Engineer: The target is nitrogen regulatory protein P-II from the Terrabacteria group.

Target sequence: MSKYDLIIVICNHGFSEEVMETAKSHGARGGTIMHGRGTAAHEVKKFFGITISPEKDIILIVVEEQYTNPIMQAINSEHGINKEPHAICLSLPVDDTIGFNFDSQE

Starting minibinder: SMNLYILIAIDPNKKEYEEGEDGVFRLFEYDKKEELIKKVKELIEEDKDKDYIYIVYDSEKGEAKQVSTLEEALEFLNN

Co-folded model of the target and the binder:
Amino acid sequence: MSKYDLIIVICNHGFSEEVMETAKSHGARGGTIMHGRGTAAHEVKKFFGITISPEKDIILIVVEEQYTNPIMQAINSEHGINKEPHAICLSLPVDDTIGFNFDSQE
Amino acid sequence: SMNLYILIAIDPNKKEYEEGEDGVFRLFEYDKKEELIKKVKELIEEDKDKDYIYIVYDSEKGEAKQVSTLEEALEFLNN
Repeated sequence: MSKYDLIIVICNHGFSEEVMETAKSHGARGGTIMHGRGTAAHEVKKFFGITISPEKDIILIVVEEQYTNPIMQAINSEHGINKEPHAICLSLPVDDTIGFNFDSQE
Repeated sequence: SMNLYILIAIDPNKKEYEEGEDGVFRLFEYDKKEELIKKVKELIEEDKDKDYIYIVYDSEKGEAKQVSTLEEALEFLNN
């Protein structure tokens, strides 16, 4: 009996296509990309050079559970916190989710 | 910091995300649990009775959870 996981990737705006390509290379069939203006609490202010909090993308990827760890590991390696996308990956079982629309509407 | 605490708030009433629009999510990310707890309490005062999807993450637990209310997010963070 197949079980599915939802992978949620948070990355800097502009990197969602690169993250999606990595995910597809490790078994993802696709995903949903959300753009937003979420504000991180660790906004760094520099006097006279105030840095505006970066915009973020959120990528939702539904995969069979056997692909979850390979995908998350690849994204962390190629795009993770020490890389320009600053990607953060988290997951939860799809059975624990409600109200997400995973059908693409492009 | 080695710890990460995240709240994502998503407006379920947005029917679709269209090209060129900002998404309808808010993201709160802290390296100290107490800071996210403080923010959630502030949001409860601000957003009471809103019907959002919430995802809360605690890296110490290594788990994320979808919750229906900010009060449930607070319970997750306190347990």

All structures and binding outcomes here are computed, not measured.

What do binder mutations F25S and I53F do in the first trial?

Analyst: F25 rests against target M34, H35, G36, K56 and I58, and I53 against target G99 and F100. The variant is a far poorer predicted binder, with no reliable placement. Losing the large ring at 25 may be responsible, but I53F could contribute.

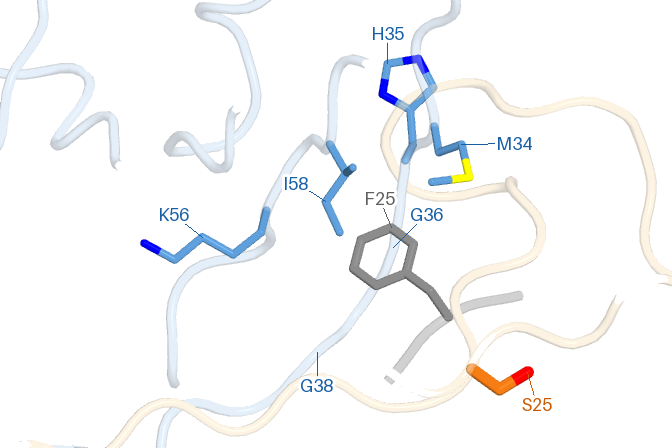
F25S is overlaid on the earlier pose near target M34 and I58, with the old side chain gray, the new orange and the target blue. Here and below, any dashes link polar atoms that lie close in one sampled model; the text counts only contacts that most of the models share.

Engineer: What about F25L with L27K?

Analyst: Both sit on the binder's second strand, where F25 covers the target's M34 patch and L27 touches target I10 and pairs backbones with T39. This is a much poorer predicted binder than the start. Its pose is uncertain, perhaps because a smaller side chain and a charge suit that hydrophobic surface badly.

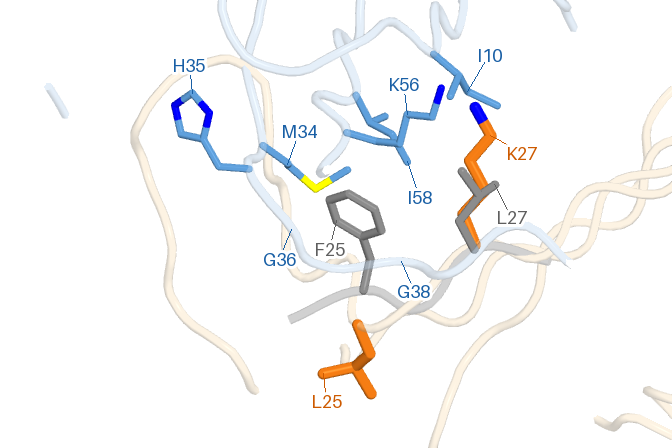
F25L and L27K are overlaid on the earlier pose near target I10, M34 and I58.

Engineer: And E29L with A64T?

Analyst: Strand residue E29 grazes target A40 to H42 and I88, while A64, on the fourth strand, grazes target L90 to L92. The result is a far poorer predicted binder, without a dependable pose. Such light contacts don't explain it.

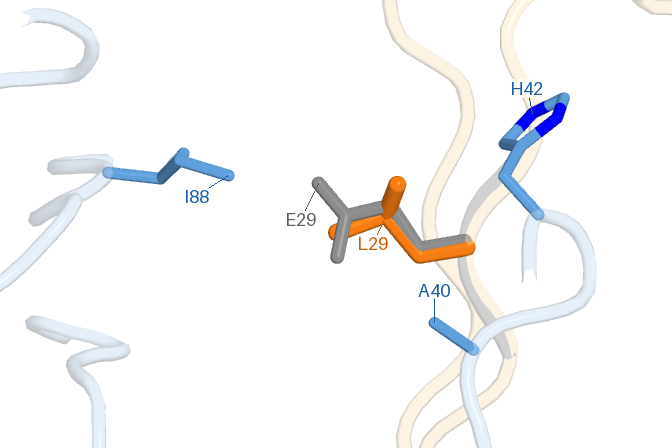
E29L is superimposed on the earlier pose beside target A40, H42 and I88.

Engineer: How do the loop mutations K14L and D22S fare?

Analyst: K14 has no lasting contact, and D22 only brushes target R37. The pair gives a better predicted binder, which becomes the current lead. S22 lies against target H35, while L14 still has no regular partner. The new packing may help, though neither mutation is tested alone.

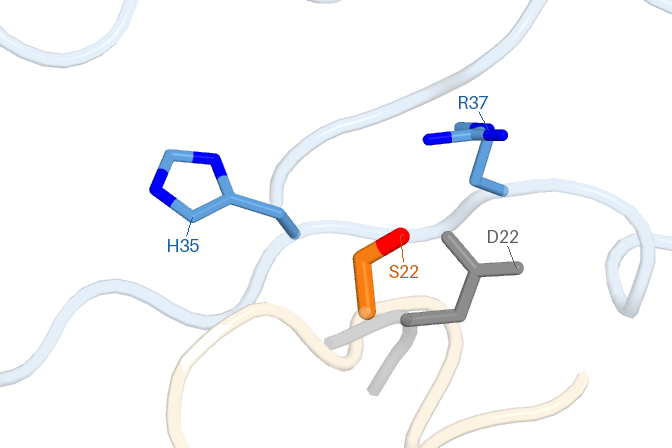
D22S is shown with target H35 and R37.

Engineer: What happens with D31L and I53V?

Analyst: Loop residue D31 skims target K45 and K46, and I53, on the third strand, meets target G99 and F100. Against the current lead, this is a far poorer predicted binder. L31 meets target V44, V53 keeps only F100, and the binder shifts. Binder L27 gains packing and E29 gains backbone bonds, so added contacts alone evidently aren't enough.

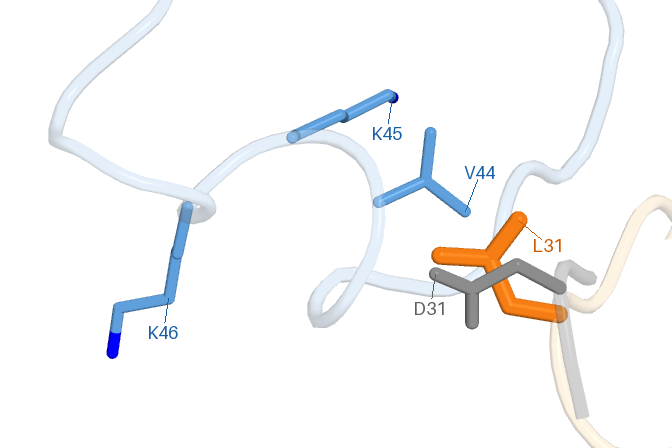
D31L appears beside target V44, K45 and K46.

Engineer: And V24T with I53V?

Analyst: V24, in a loop, leans on target M34, and I53 on target G99 and F100. A much poorer predicted binder results. The pose moves, T24 loses contact and V53 retains only F100. Weakening two packing points together may let the binder slide.

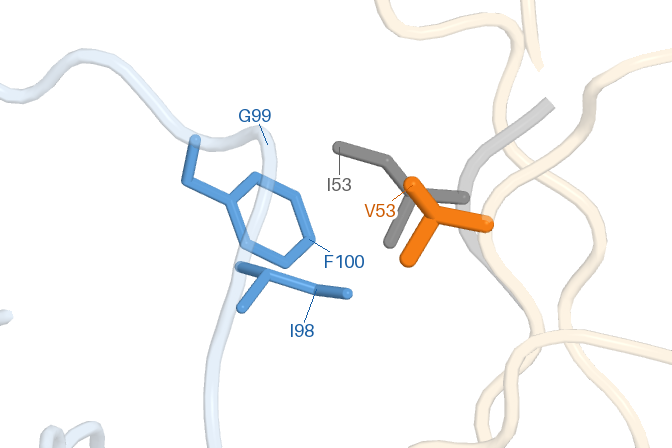
I53V is drawn with target I98, G99 and F100.

Engineer: What about F28Y and E29I, on the second strand?

Analyst: F28 has no consistent partner, and E29 lightly touches target H42, E43 and I88. The variant is a far poorer predicted binder and cannot be placed reliably. The contacts offer no clear reason.

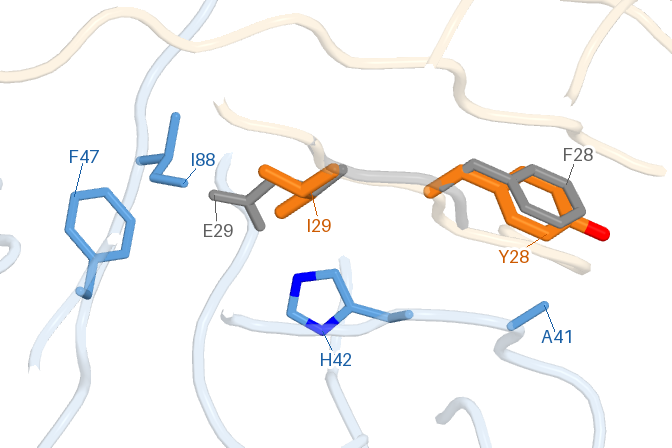
F28Y and E29I are overlaid on the earlier pose near target A41, H42, F47 and I88.

Engineer: How about F25Y with E29H?

Analyst: F25 nestles between target M34 to G36 and K56 to I58, while E29 has those same faint contacts. This makes a far poorer predicted binder, with no settled pose. The site may lack room for tyrosine's hydroxyl, but every E29 replacement so far also accompanies a lost pose.

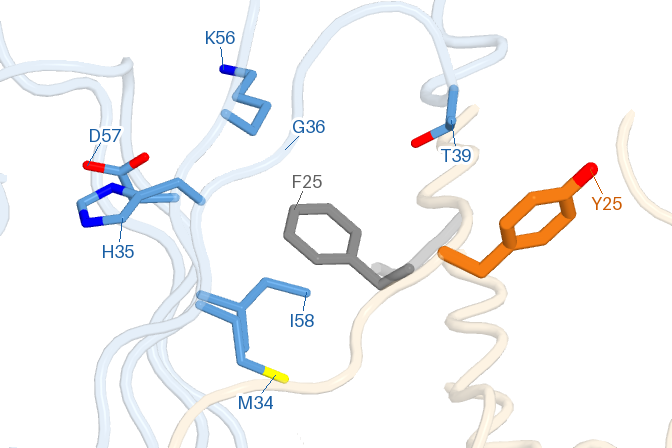
F25Y is superimposed on the earlier pose among target M34 to G36 and K56 to I58.

Engineer: What do A9E and V24T do?

Analyst: A9, on the first strand, makes no lasting contact, and V24 touches target M34. The variant is a better predicted binder, and both mutations join the current lead. E9 forms a salt bridge with target R37, and T24 packs against that arginine. Since V24T also appears in a losing pair, charge pairing is a plausible explanation, though unproven.

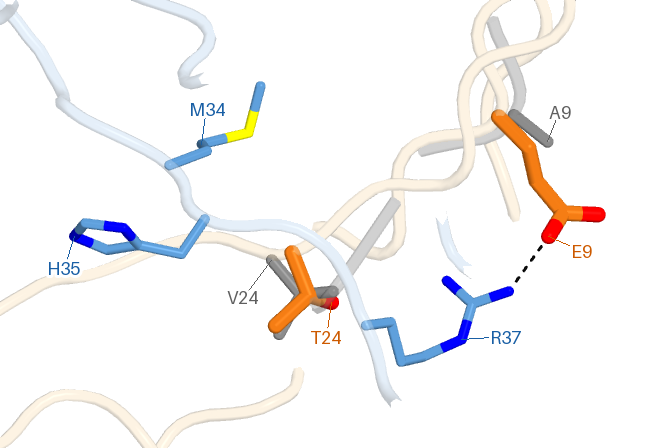
V24T and A9E are shown with target M34, H35 and R37.

Engineer: And D31L with Q66V?

Analyst: D31 now lies against target K46 and hydrogen-bonds to the F47 backbone. Q66, on the fourth strand, contacts target T97 and I98 and bonds to the I98 backbone. This is a far poorer predicted binder. L31 disengages, V66 merely grazes target L92 and F100, and the pose shifts, taking binder I10 and I53 off F100. Neither new side chain can hydrogen-bond, which probably matters.

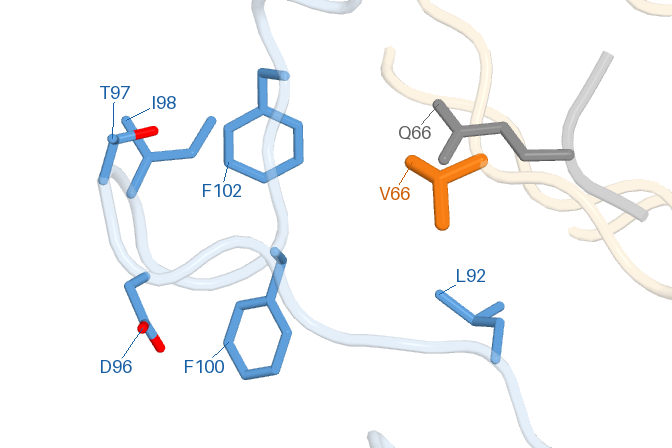
Q66V appears with target L92, T97, I98 and F100.

Engineer: What about the strand mutations L4Q and Y57V?

Analyst: L4 brushes target K46 and I88, and Y57 rests on target L90. They yield a much poorer predicted binder, whose position is unresolved. Valine may not reach L90, or polar glutamine may unsettle the binder's own packing.

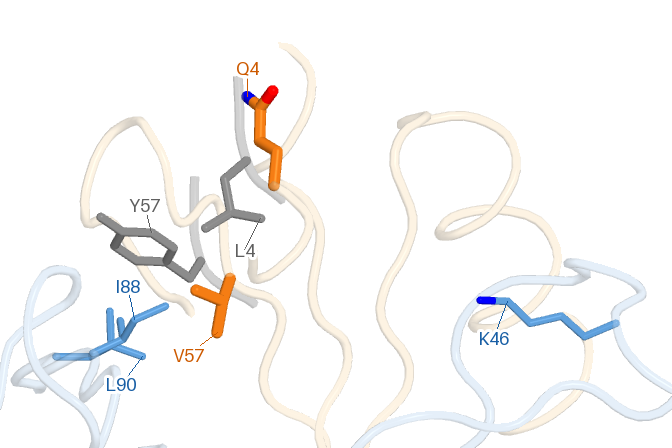
Y57V and L4Q are overlaid on the earlier pose near target K46, I88 and L90.

Engineer: How does E35W with Q66A fare?

Analyst: E35, on the first helix, forms a salt bridge with target K45, while Q66 holds target T97 and I98. The design is a far poorer predicted binder. W35 spreads over target K45 to F47, A66 touches target L92, and binder D31 gains a backbone bond to K45. These apparently cannot replace the lost salt bridge and glutamine hydrogen bond.

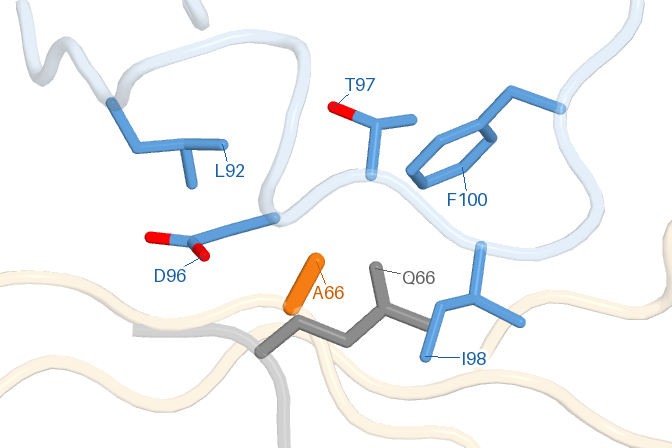
Q66A is drawn beside target L92, T97 and I98.

Engineer: And the loop pair E21K and D31L?

Analyst: E21 skims target I33 and H35, and D31 engages target K46 and the F47 backbone. Here too the result is a far poorer predicted binder. Neither new residue keeps contact, and binder Q66 loses its packing against target I98, although binder L4 settles onto target I88. Losing aspartate's hydrogen bond may contribute, as may the charge reversal.

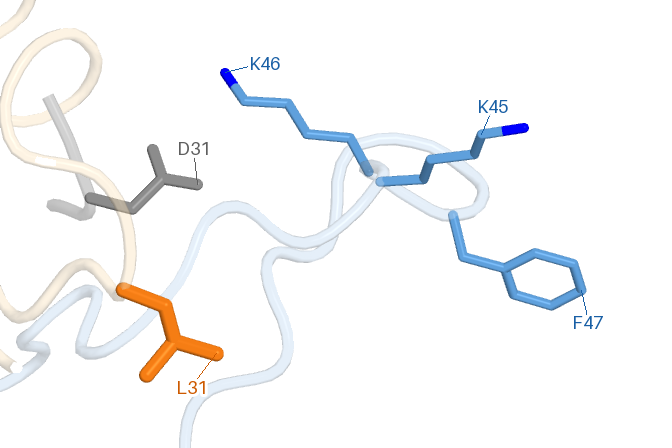
D31L is shown with target K45, K46 and F47.

Engineer: What do D31E and K39M give?

Analyst: D31 has those same contacts, and helix residue K39 forms a salt bridge with target E43. They give a poorer predicted binder. Both positions lose their partners, despite new contacts from binder L14, Y52 and A64. Glutamate keeps the charge but may be too long, and methionine cannot form the bridge.

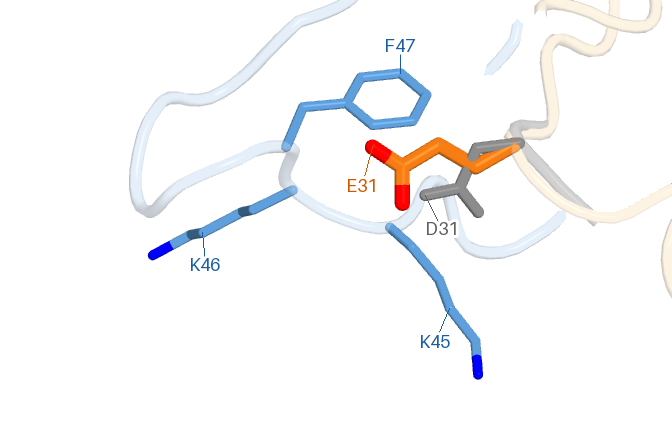
D31E appears beside target K45, K46 and F47.

Engineer: What about S22D with I53V?

Analyst: S22 now pairs backbones with target I33, and I53 contacts target G99 and F100. This is a better predicted binder and becomes the current lead. The restored D22 lies against target R37 and bonds to the G38 backbone. V53 keeps F100, while binder P12 gains packing against G99 and F100 and a backbone bond to target N101. Aspartate may suit the nearby arginine, and valine may leave room for proline. Given the earlier results at 22 and 53, any benefit seems to depend on the surrounding sequence.

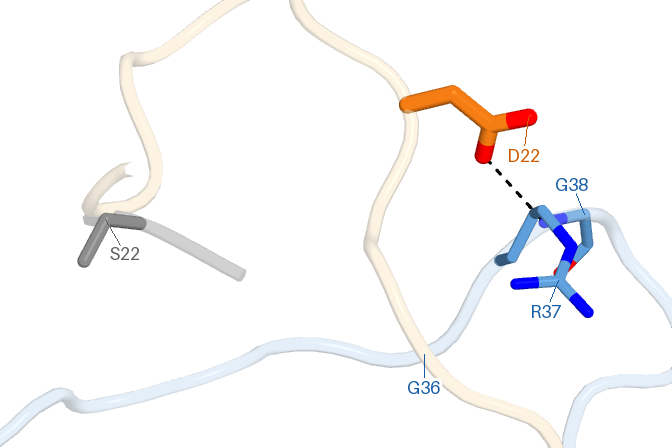
S22D is shown near target G36, R37 and G38, with the old binder overlaid on the new pose.

Engineer: And E9A with P12K?

Analyst: E9 pairs with target R37, and loop residue P12 engages target G99 to N101. The outcome is a far poorer predicted binder. A9 loses contact and K12 only brushes G99 and N101. The pose shifts, adding some packing elsewhere but breaking the links from binder D22 and G23 to target G36 to G38. The salt bridge, the rigid proline or both probably steady this arrangement.

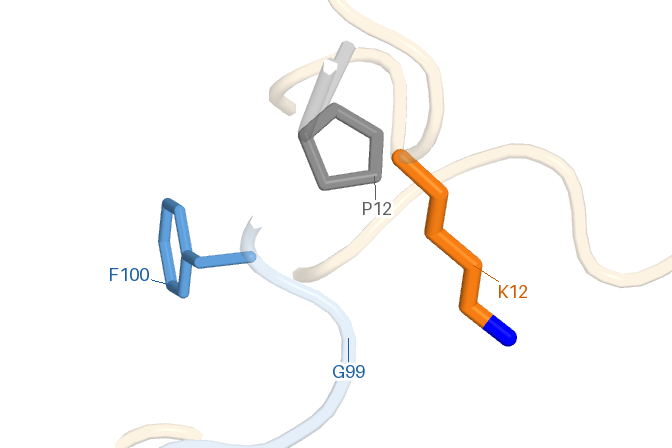
P12K is drawn with target G99 and F100.

Engineer: Which design comes out best overall?

Analyst: The one carrying A9E, K14L, V24T and I53V, with aspartate back at 22. It is a far better predicted binder than the start, with a confidently modelled interface.

Final sequence: SMNLYILIEIDPNLKEYEEGEDGTFRLFEYDKKEELIKKVKELIEEDKDKDYVYIVYDSEKGEAKQVSTLEEALEFLNN

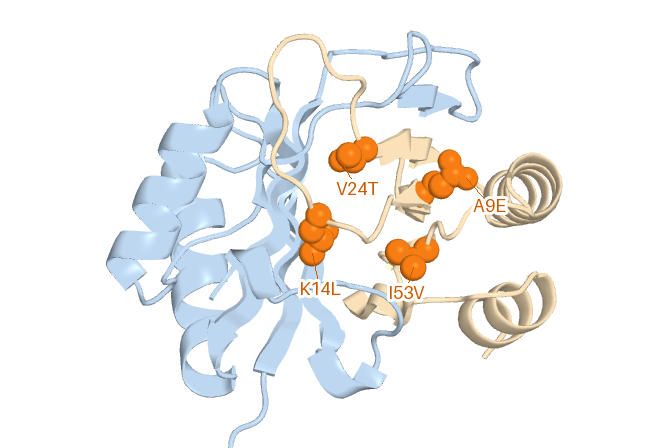
The final complex shows the target in pale blue and the binder in pale orange, with side chains that differ from the start as orange spheres.

Engineer: What does this target want from a binder?

Analyst: The predictions favor a strand that pairs backbones with the target, through binder F25, L27 and E29, supported by hydrophobic packing. That means phenylalanine at 25 against target M34 and I58, leucine at 27 against target I10, and tyrosine at 57 on target L90. Binder I10, P12, L14 and V53 supply nonpolar surface around target F100.

They also favor matched polar groups: binder E9 and D22 near target R37, binder E35 opposite target K45, and binder K39 opposite target E43. A short aspartate at 31 and a glutamine at 66 hydrogen-bond to the target's backbone.

Because the mutations come in pairs, individual roles remain inferences. With that caveat, the predictions argue against replacing F25 or E29, putting a charge at 27, or trading salt bridges and hydrogen bonds for hydrophobic side chains.